# Shaping a minibinder against OARD1

Our target is OARD1, an ADP-ribose glycohydrolase that removes ADP-ribose from modified proteins. The site we are looking at consists mostly of loops, where glycines and exposed backbone lie among charged side chains and a few hydrophobic ones.

Here is the target: MAGSPNEDSEGSRITYVKGDLFACPQTDSLVHCISEDCRMGAGIAVLFKKKFGGVQELLNQQKKSGEVAVLKRDGRYIYYLITKKRASHKPTYENLRKSLEAMKSHCLKNGVTDLSMPRIGCGLDRLQWENVSAIIEEVFEATDIRITVYTL

And here is our starting minibinder, 89 residues long: MVLSEEEVMELLKRLLQEVGIEVNDEEFRQFFEDMRESYSDVDLEDPEELLYFAEDFFAIYFEMLDYYGVYPTSEQFDELVRLFKEAIQ

Here is the predicted structure of the unmutated complex.
């Protein structure tokens, strides 16, 4: 079974950057995972809250695990993937995929071409980044959307 | 037993250090104050609510560490929760 020499055109759509997420291009939409109770206590979540506000606006959307809440700010979108009920709960790959699909649908409808995000689903979420990144690649495969993942 | 807010903060810091996580005092205090503001509806004098706060505290702290390139383990998280439960008994 011989591999095709031309199949290497299907490289990763994810670029990795060591740097401050909030220094991403101002035209990029942003992504973060939060819980249904929209507690944006500290760490990255509080940075999103301080920069974009909108906690009550997010609560009013009444999104559940597997869905996405969205803010529009300065001509771009801030996506909050809802993957669990509480911050200390464990999400599932299924709910992450559902949230990513909902985000993709919103991106396509609204002309979003570039997303910047942290390593979503990692840390306490106990999802393996290899699996999360594979889901991201799969969900966005048929799109022209570029994704950049930031770590400090 | 009823812990003051300052005693809760110091307990959380001590337990993080016990499981091998480095803690900067100034940054930790700011993080704790941010958490308290976000969880201002939670009664830290009620042991069940205090545990609820601590579990979410450790989870959010670990997420912050991941962004900064520090990767704690789920075993460390489970131990933090167990130690916290023991400390407030």
């Amino acid at each position: 079974m011989a591999g095709s020499p031309n199949e290497d055109s299907e490289g990763s759509r994810i670029t990795y950057v060591k740097g401050d997420l909030f220094a991403c291009p101002q035209t990029d939409s942003l992504v973060h995972c939060i819980s249904e109770d929209c507690r944006m206590g500290a760490g990255i979540a509080v940075l999103f809250k301080k920069k974009f506000g909108g906690v009550q606006e997010l609560l009013n959307q009444q999104k559940k695990s597997g869905e996405v809440a969205v803010l529009k700010r300065d001509g771009r979108y801030i996506y909050y993937l809802i993957t669990k009920k509480r911050a200390s709960h464990k999400p599932t790959y299924e709910n992450l995929r559902k949230s990513l699909e909902a985000m993709k649908s919103h991106c396509l409808k609204n002309g979003v071409t570039d997303l910047s995000m942290p390593r979503i689903g990692c840390g306490l979420d106990r999802l393996q980044w290899e699996n999360v990144s594979a889901i991201i690649e799969e969900v966005f495969e048929a799109t022209d959307i570029r994704i950049t993942v930031y770590t400090l | 037993m009823v812990l003051s807010e300052e005693e809760v903060m110091e307990l959380l810091k001590r337990l993080l250090q016990e499981v091998g996580i480095e803690v900067n005092d100034e940054e930790f205090r700011q993080f704790f104050e941010d958490m308290r503001e976000s969880y201002s509806d939670v009664d830290l004098e009620d042991p069940e609510e205090l545990l609820y706060f601590a579990e979410d505290f450790f989870a959010i702290y670990f997420e912050m560490l991941d962004y900064y390139g520090v990767y704690p383990t789920s075993e460390q998280f489970d131990e933090l929760v167990r130690l916290f439960k023991e400390a407030i008994q």

Every structure we discuss is a computed model, and every binding outcome is a prediction drawn from those models. Each step edits the best binder so far, which we call the baseline.

## Around the target's Arg39 and Arg86

We begin with Tyr39Glu and Phe77Met. The binder's Tyr39, in a loop, rests against target Arg39, while its Phe77, on helix 4, lies against target Leu124. Predicted affinity is lower, so we keep the starting design. The glutamate still meets Arg39, but the methionine finds no lasting partner. Losing either aromatic ring could be responsible.

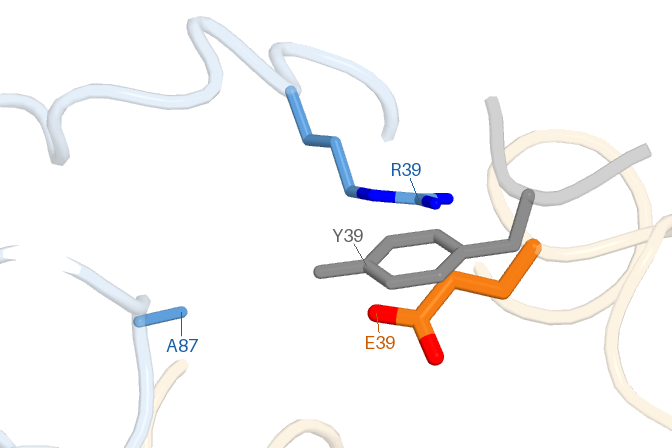
Tyr39Glu, with the old side chain in gray, the new one in orange, and target Arg39 and Ala87 in blue. These views use one predicted model apiece and draw its polar contacts as dashes; the text goes by what most predictions agree on, which may be fewer bonds.

Next come Val42Ile and Asp56Val. The loop valine only grazes target Arg39. The aspartate, on helix 3, forms a salt bridge with target Arg86 and hydrogen bonds with target Ser88. This design is expected to be a weaker binder, and we set it aside. The isoleucine makes no stable contact, and Val56 merely leans on target Ala87. The likely cost is that valine's side chain cannot hydrogen-bond to this loop.

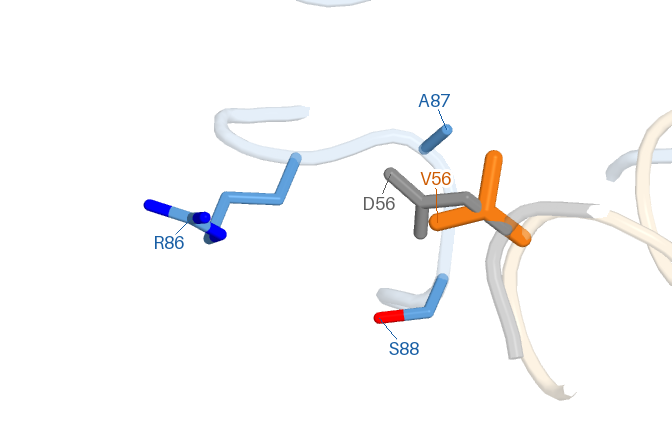
Asp56Val beside target Arg86, Ala87 and Ser88.

Now take Tyr39Gln with Asp78Trp, replacing the ring against target Arg39 and a helix 4 aspartate with no regular partner. Predicted affinity decreases, and the baseline stands. The glutamine stays against Arg39 and the tryptophan reaches target Asp125, but binder Ser38 loses its backbone hydrogen bond to Arg39. Perhaps tyrosine helps hold that stretch in position.

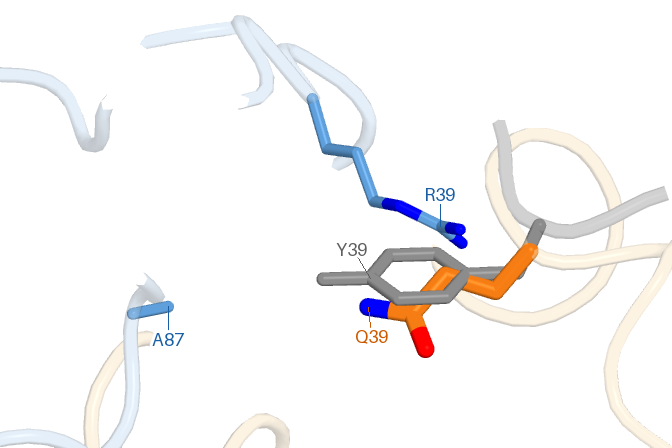
Tyr39Gln with target Arg39 and Ala87.

Asp41Arg and Glu63Arg reverse two charges. The binder's loop residue Asp41 pairs with target Arg39, and its Glu63, on helix 3, brushes target His32, Cys33 and Ile44. The result is predicted to bind far more weakly, and we discard it. The Arg39 salt bridge disappears. Binder Arg63 pairs with target Asp125 but also sits close to target Lys84, so lost attraction and new repulsion may both contribute.

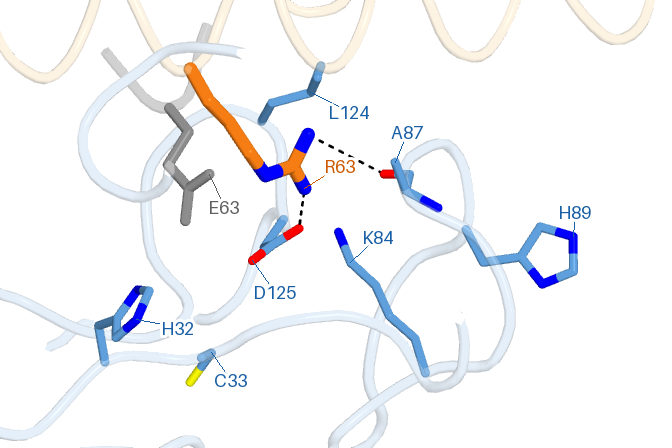
Glu63Arg among target residues including His32, Cys33, Lys84 and Asp125.

Consider Met35Glu and Tyr52Asp. The methionine, on helix 2, covers target Gly41 and Ala42. The tyrosine, on helix 3, hydrogen-bonds to target Arg39 and lies along target Arg86. Predicted affinity is about the same, so the baseline stays. Glu35 keeps only the Ala42 contact, while Asp52 gives up Arg39 and gains a salt bridge to Arg86. Gains and losses plausibly cancel.

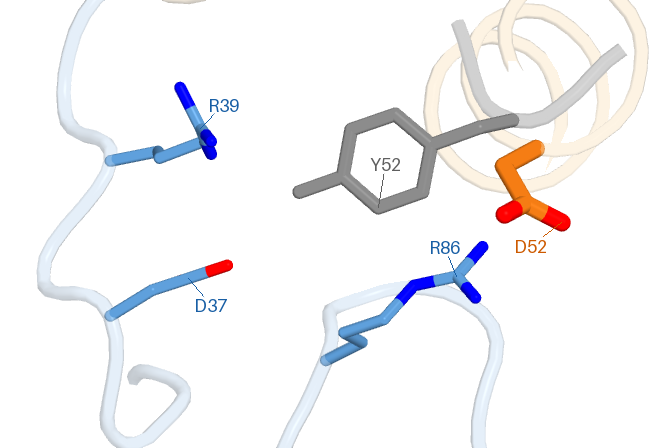
Tyr52Asp near target Asp37, Arg39 and Arg86.

With Asp41Val and Asp78Leu, we remove the acid paired with target Arg39 and another that has no steady partner. By the model, this design is less likely to bind, and we drop it. Neither new side chain settles on the target, and binder Tyr52 loses its backbone hydrogen bond to target Arg86. The missing salt bridge is the simplest explanation.

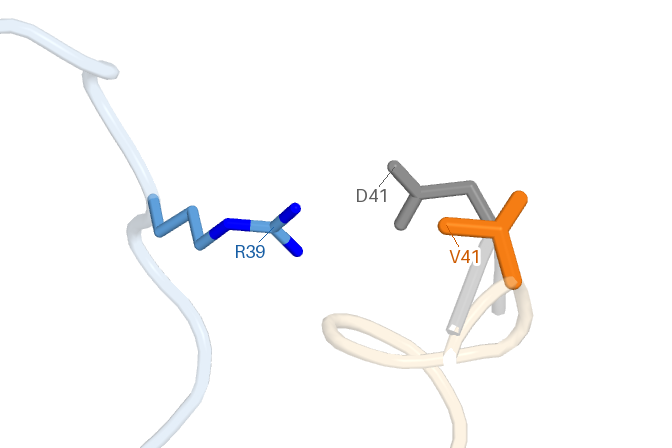
Asp41Val and target Arg39.

Ser38Leu and Asp56Trp both add bulk. The serine, on helix 2, touches target Gly41 and has a backbone hydrogen bond to target Arg39, while the aspartate engages target Arg86 through Ser88. Predicted affinity is lower, and neither edit is kept. Leucine preserves the serine's contacts, but tryptophan only rests on target Ala87. As with valine, greasy contact seems a poor substitute for the hydrogen bonds to Ser88.

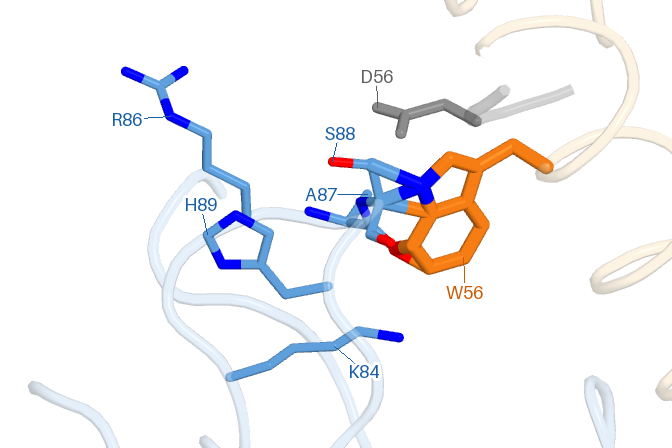
Asp56Trp with target Lys84, Arg86, Ala87, Ser88 and His89.

## The glycine-rich loops and their neighbors

We move along helix 3 to Ile60Glu and Asp66Asn. The isoleucine touches target Ala42 and Ala87. The aspartate forms a salt bridge with target Arg119 and lies against target Cys122 and Gly123. Predicted affinity increases, and this becomes our baseline. Glu60 retains the Ala87 contact, Asn66 only skims Cys122 and Gly123, and binder Ser38 gains a hydrogen bond to target Lys49. With a salt bridge gone, the contacts do not readily explain the gain.

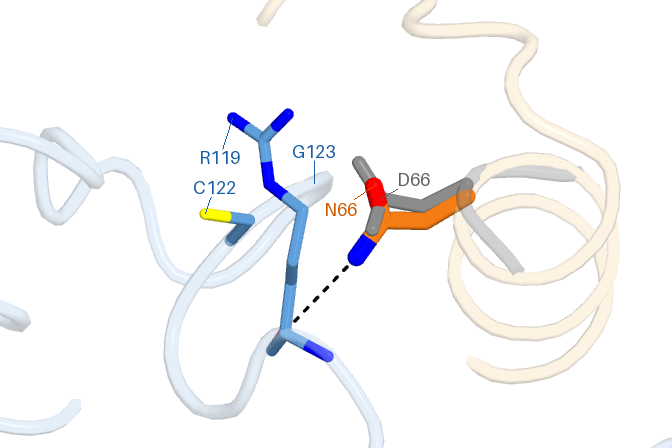
Asp66Asn beside target Arg119, Cys122 and Gly123.

On that design we try Asp34Gly and Met64Phe. The helix 2 aspartate sits against target Ala42 and Val46, and the helix 3 methionine against target Gly43. Predicted affinity is essentially unchanged, so we carry neither forward. Both positions loosen their contact, while binder Glu60 gains a hydrogen bond to the backbone of target Gly41, which may compensate.

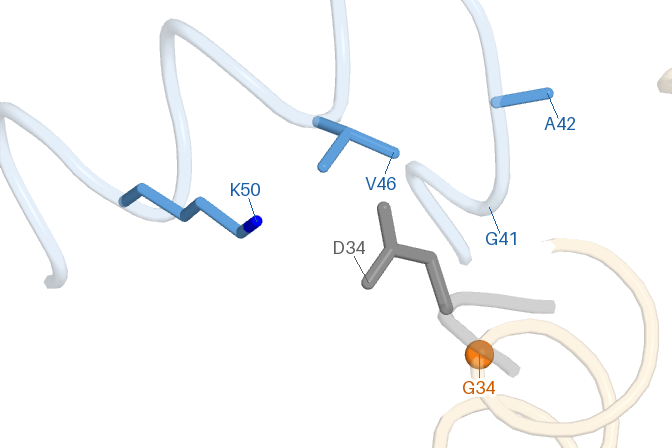
Asp34Gly with target Gly41, Ala42, Val46 and Lys50.

Asp34Glu lengthens that same acid beside target Ala42 and Val46, and Tyr39Phe takes the hydroxyl off the ring against target Arg39. The pair is predicted to bind more weakly and is dropped. Glu34 makes only glancing contacts, while Phe39 still meets Arg39. Since glycine was tolerated at position 34, the hydroxyl may matter, although the contacts do not show why.

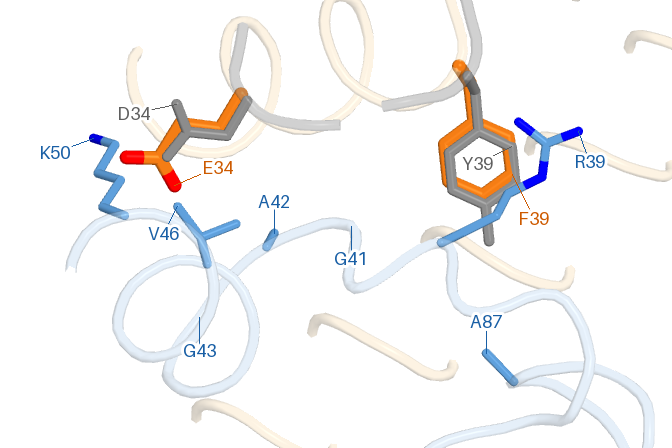
Asp34Glu and Tyr39Phe among target residues including Arg39, Ala42, Val46 and Lys50.

Now we make Tyr52Glu and Asp56Glu. Both original residues contact target Arg86, and the aspartate also hydrogen-bonds to target Ser88. Predicted affinity decreases, leaving the baseline in place. Glu56 keeps those partners and adds a bond to the backbone of target Ala87. Glu52, however, hardly reaches Arg86, and binder Glu55 loses its salt bridge there. Position 52 looks the likelier cause.

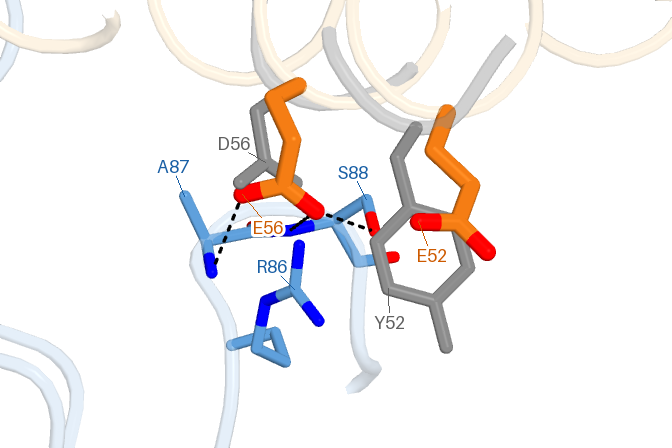
Asp56Glu and Tyr52Glu beside target Arg86, Ala87 and Ser88.

Phe31Ser removes a helix 2 ring from target Ala42 and Gly43, while Glu55Tyr replaces a helix 3 acid paired with target Arg86. The design is predicted to bind about as tightly as the baseline, which we retain. Both new residues make only faint contact. Elsewhere, binder Asp34 pairs with target Lys50 and new hydrogen bonds reach the backbone of target Gly41, possibly offsetting the losses.

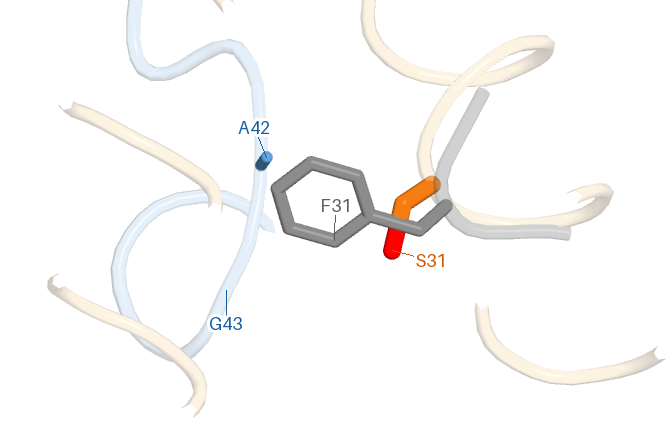
Phe31Ser with target Ala42 and Gly43.

Phe31Val replaces the same ring over target Ala42 and Gly43, this time alongside Ala59Leu, where the helix 3 alanine nestles against target Ala87 and Ser88. This one is expected to be a weaker binder, and we leave it behind. Leucine also reaches target Leu124 and valine keeps Ala42, but binder Asp34 and Met35 lose their hold on Ala42. Given that serine was tolerated at 31, extra bulk at 59 may be shifting the fit.

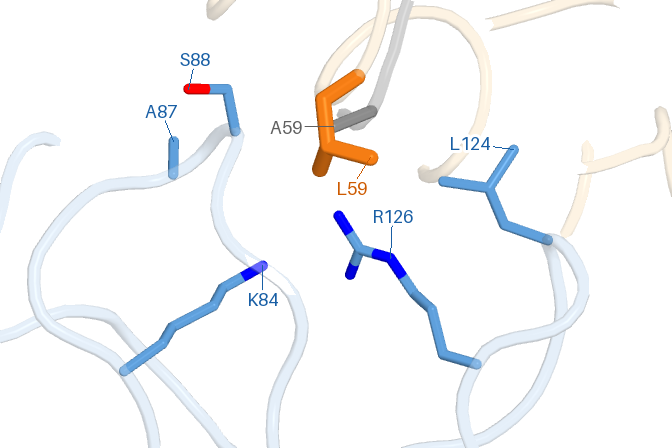
Ala59Leu among target Lys84, Ala87, Ser88, Leu124 and Arg126.

Our next step combines Met35Phe, at the contact with target Gly41 and Ala42, and Tyr52Glu, at the contact with target Arg86. Predicted affinity is lower, so the baseline holds. Phenylalanine keeps both partners and adds a backbone hydrogen bond. Glu52 trades its backbone hydrogen bond for a salt bridge to Arg86. Both designs carrying Glu52 have lost ground where the one with Asp52 did not, a difference the contacts leave unexplained.

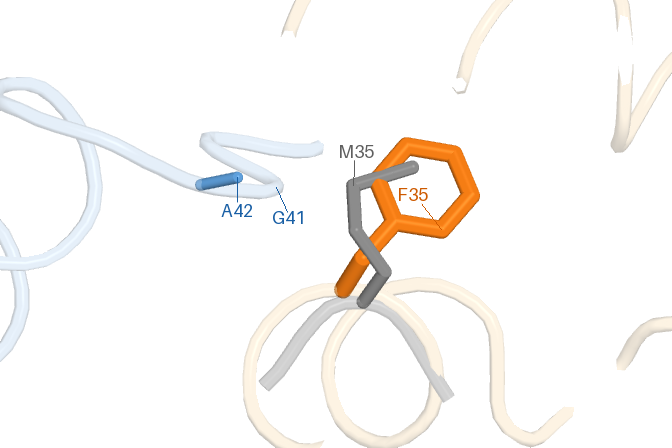
Met35Phe beside target Gly41 and Ala42.

## Helix 3 and the loops at either end

Asp41Ile and Glu55Arg replace the acids paired with target Arg39 and Arg86, respectively. Predicted affinity decreases sharply, and both edits are discarded. Both salt bridges vanish, along with binder Tyr52's backbone hydrogen bond to Arg86. Tyrosine was tolerated at 55, whereas each replacement of Asp41 has come with a loss, so suspicion falls mainly on position 41.

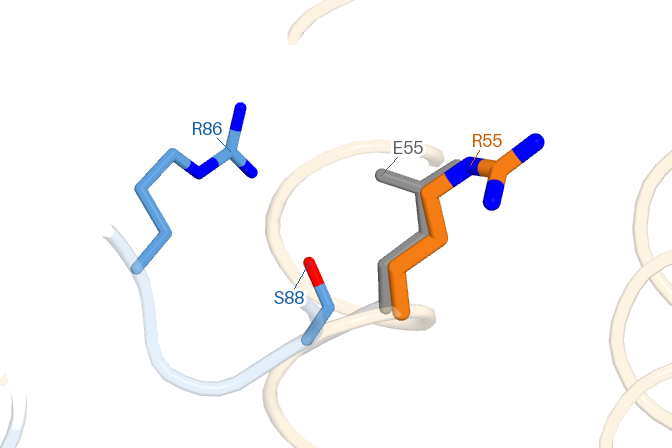
Glu55Arg near target Arg86 and Ser88.

Then we have Glu60Arg and Tyr71Val. The glutamate touches target Ala87, and the loop tyrosine lies against target Arg119 and hydrogen-bonds to it. The model makes this design less likely to bind, and we pass over it. Arg60 bonds to the backbone of target Arg39, but binder Ser38 loses hydrogen bonds to target Gly41 and Lys49, and Val71 scarcely reaches Arg119. Either disruption could account for the result.

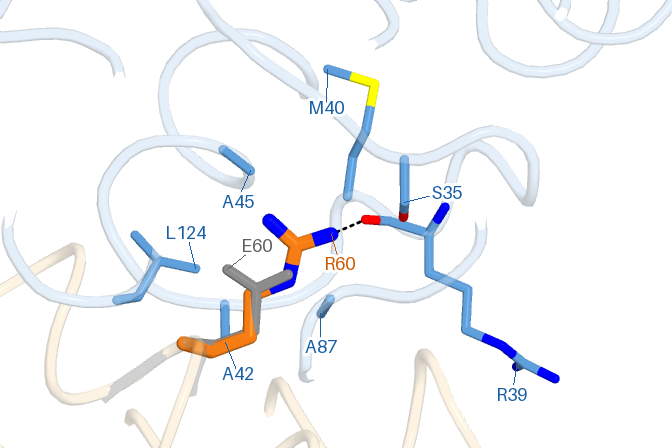
Glu60Arg among target residues including Arg39, Met40, Ala42 and Ala87.

Now pair Asp56Glu with Met64Asp. The original aspartate engages target Arg86, Ala87 and Ser88, and the methionine rests on target Gly43. This design is predicted to bind more tightly and becomes the baseline. Glu56 hydrogen-bonds to Ser88 and the Ala87 backbone, although the Arg86 salt bridges from binder positions 55 and 56 are lost. Asp64 bonds to the backbone of target Ile44, and binder Glu60 to that of target Gly41. Carboxylates readily accept hydrogen bonds from backbone amides, which may be why they suit these loops.

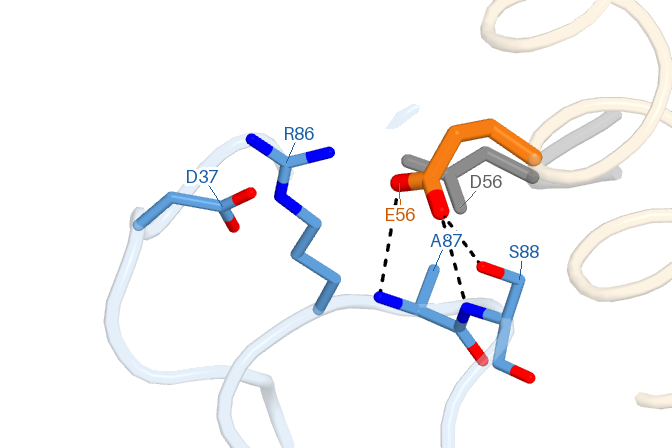
Asp56Glu with target Asp37, Arg86, Ala87 and Ser88.

From there we try Glu55Lys and Tyr68Arg, both on helix 3. The glutamate now only grazes target Ser88, and the tyrosine lies against target Leu152. Predicted affinity is higher, and we keep both edits. Neither new side chain does more than brush the target, but binder Glu63 gains a salt bridge with target Lys84. The benefit may be indirect, and we cannot assign it to either edit.

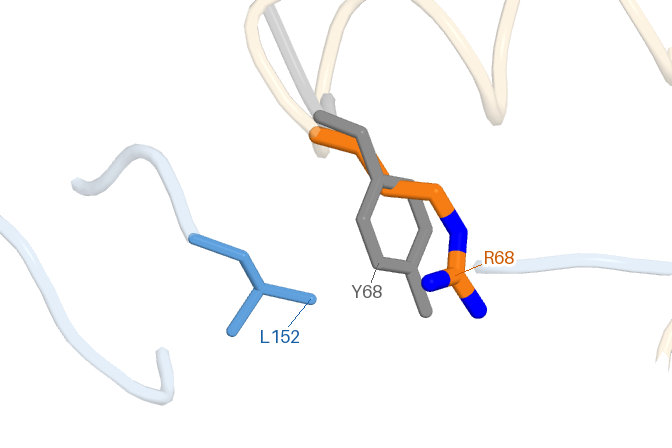
Tyr68Arg beside target Leu152.

## The whole interface

That last baseline is our best design, carrying Glu55Lys, Asp56Glu, Ile60Glu, Met64Asp, Asp66Asn and Tyr68Arg. Its predicted affinity is far higher than the starting design's, and its interface is modelled with confidence.

Here is its sequence: MVLSEEEVMELLKRLLQEVGIEVNDEEFRQFFEDMRESYSDVDLEDPEELLYFAKEFFAEYFEDLNYRGVYPTSEQFDELVRLFKEAIQ

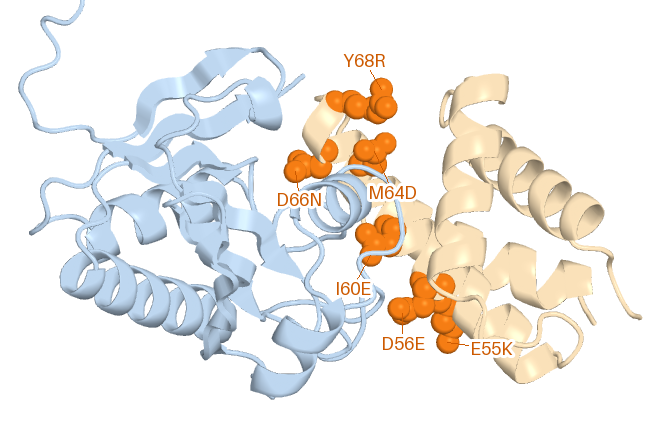
The whole final complex, with the target in pale blue, the binder in pale orange, and side chains that differ from the start as orange spheres.

So what does OARD1 want from a binder? Our edits come in pairs, so lessons about single positions are inferences. The predictions favor acids along helix 3 that hydrogen-bond to the target's backbone: Glu56 at target Ala87 and Ser88, Glu60 at target Gly41, and Asp64 at target Ile44. They also favor keeping binder Asp41 and Glu63 opposite target Arg39 and Lys84. Salt bridges to target Arg86 appear dispensable.

Around those acids, the favored binder keeps tyrosines at 39, 52 and 71 against target Arg39, Arg86 and Arg119. Its Phe31, Met35 and Ser38 cover the target's Gly41 loop, and its Phe62 and Phe77 meet target Leu124. Binder Tyr67 fits against target Leu21, Ile44 and Leu152, though no step tests it. A neutral amide is accommodated at 66, as is positive charge at the lightly engaged positions 55 and 68.

The predictions argue against removing the acid at 41, replacing the tyrosine at 39, and placing glutamate at 52, hydrophobic side chains at 56, bulk at 59, or arginine at 60 or 63.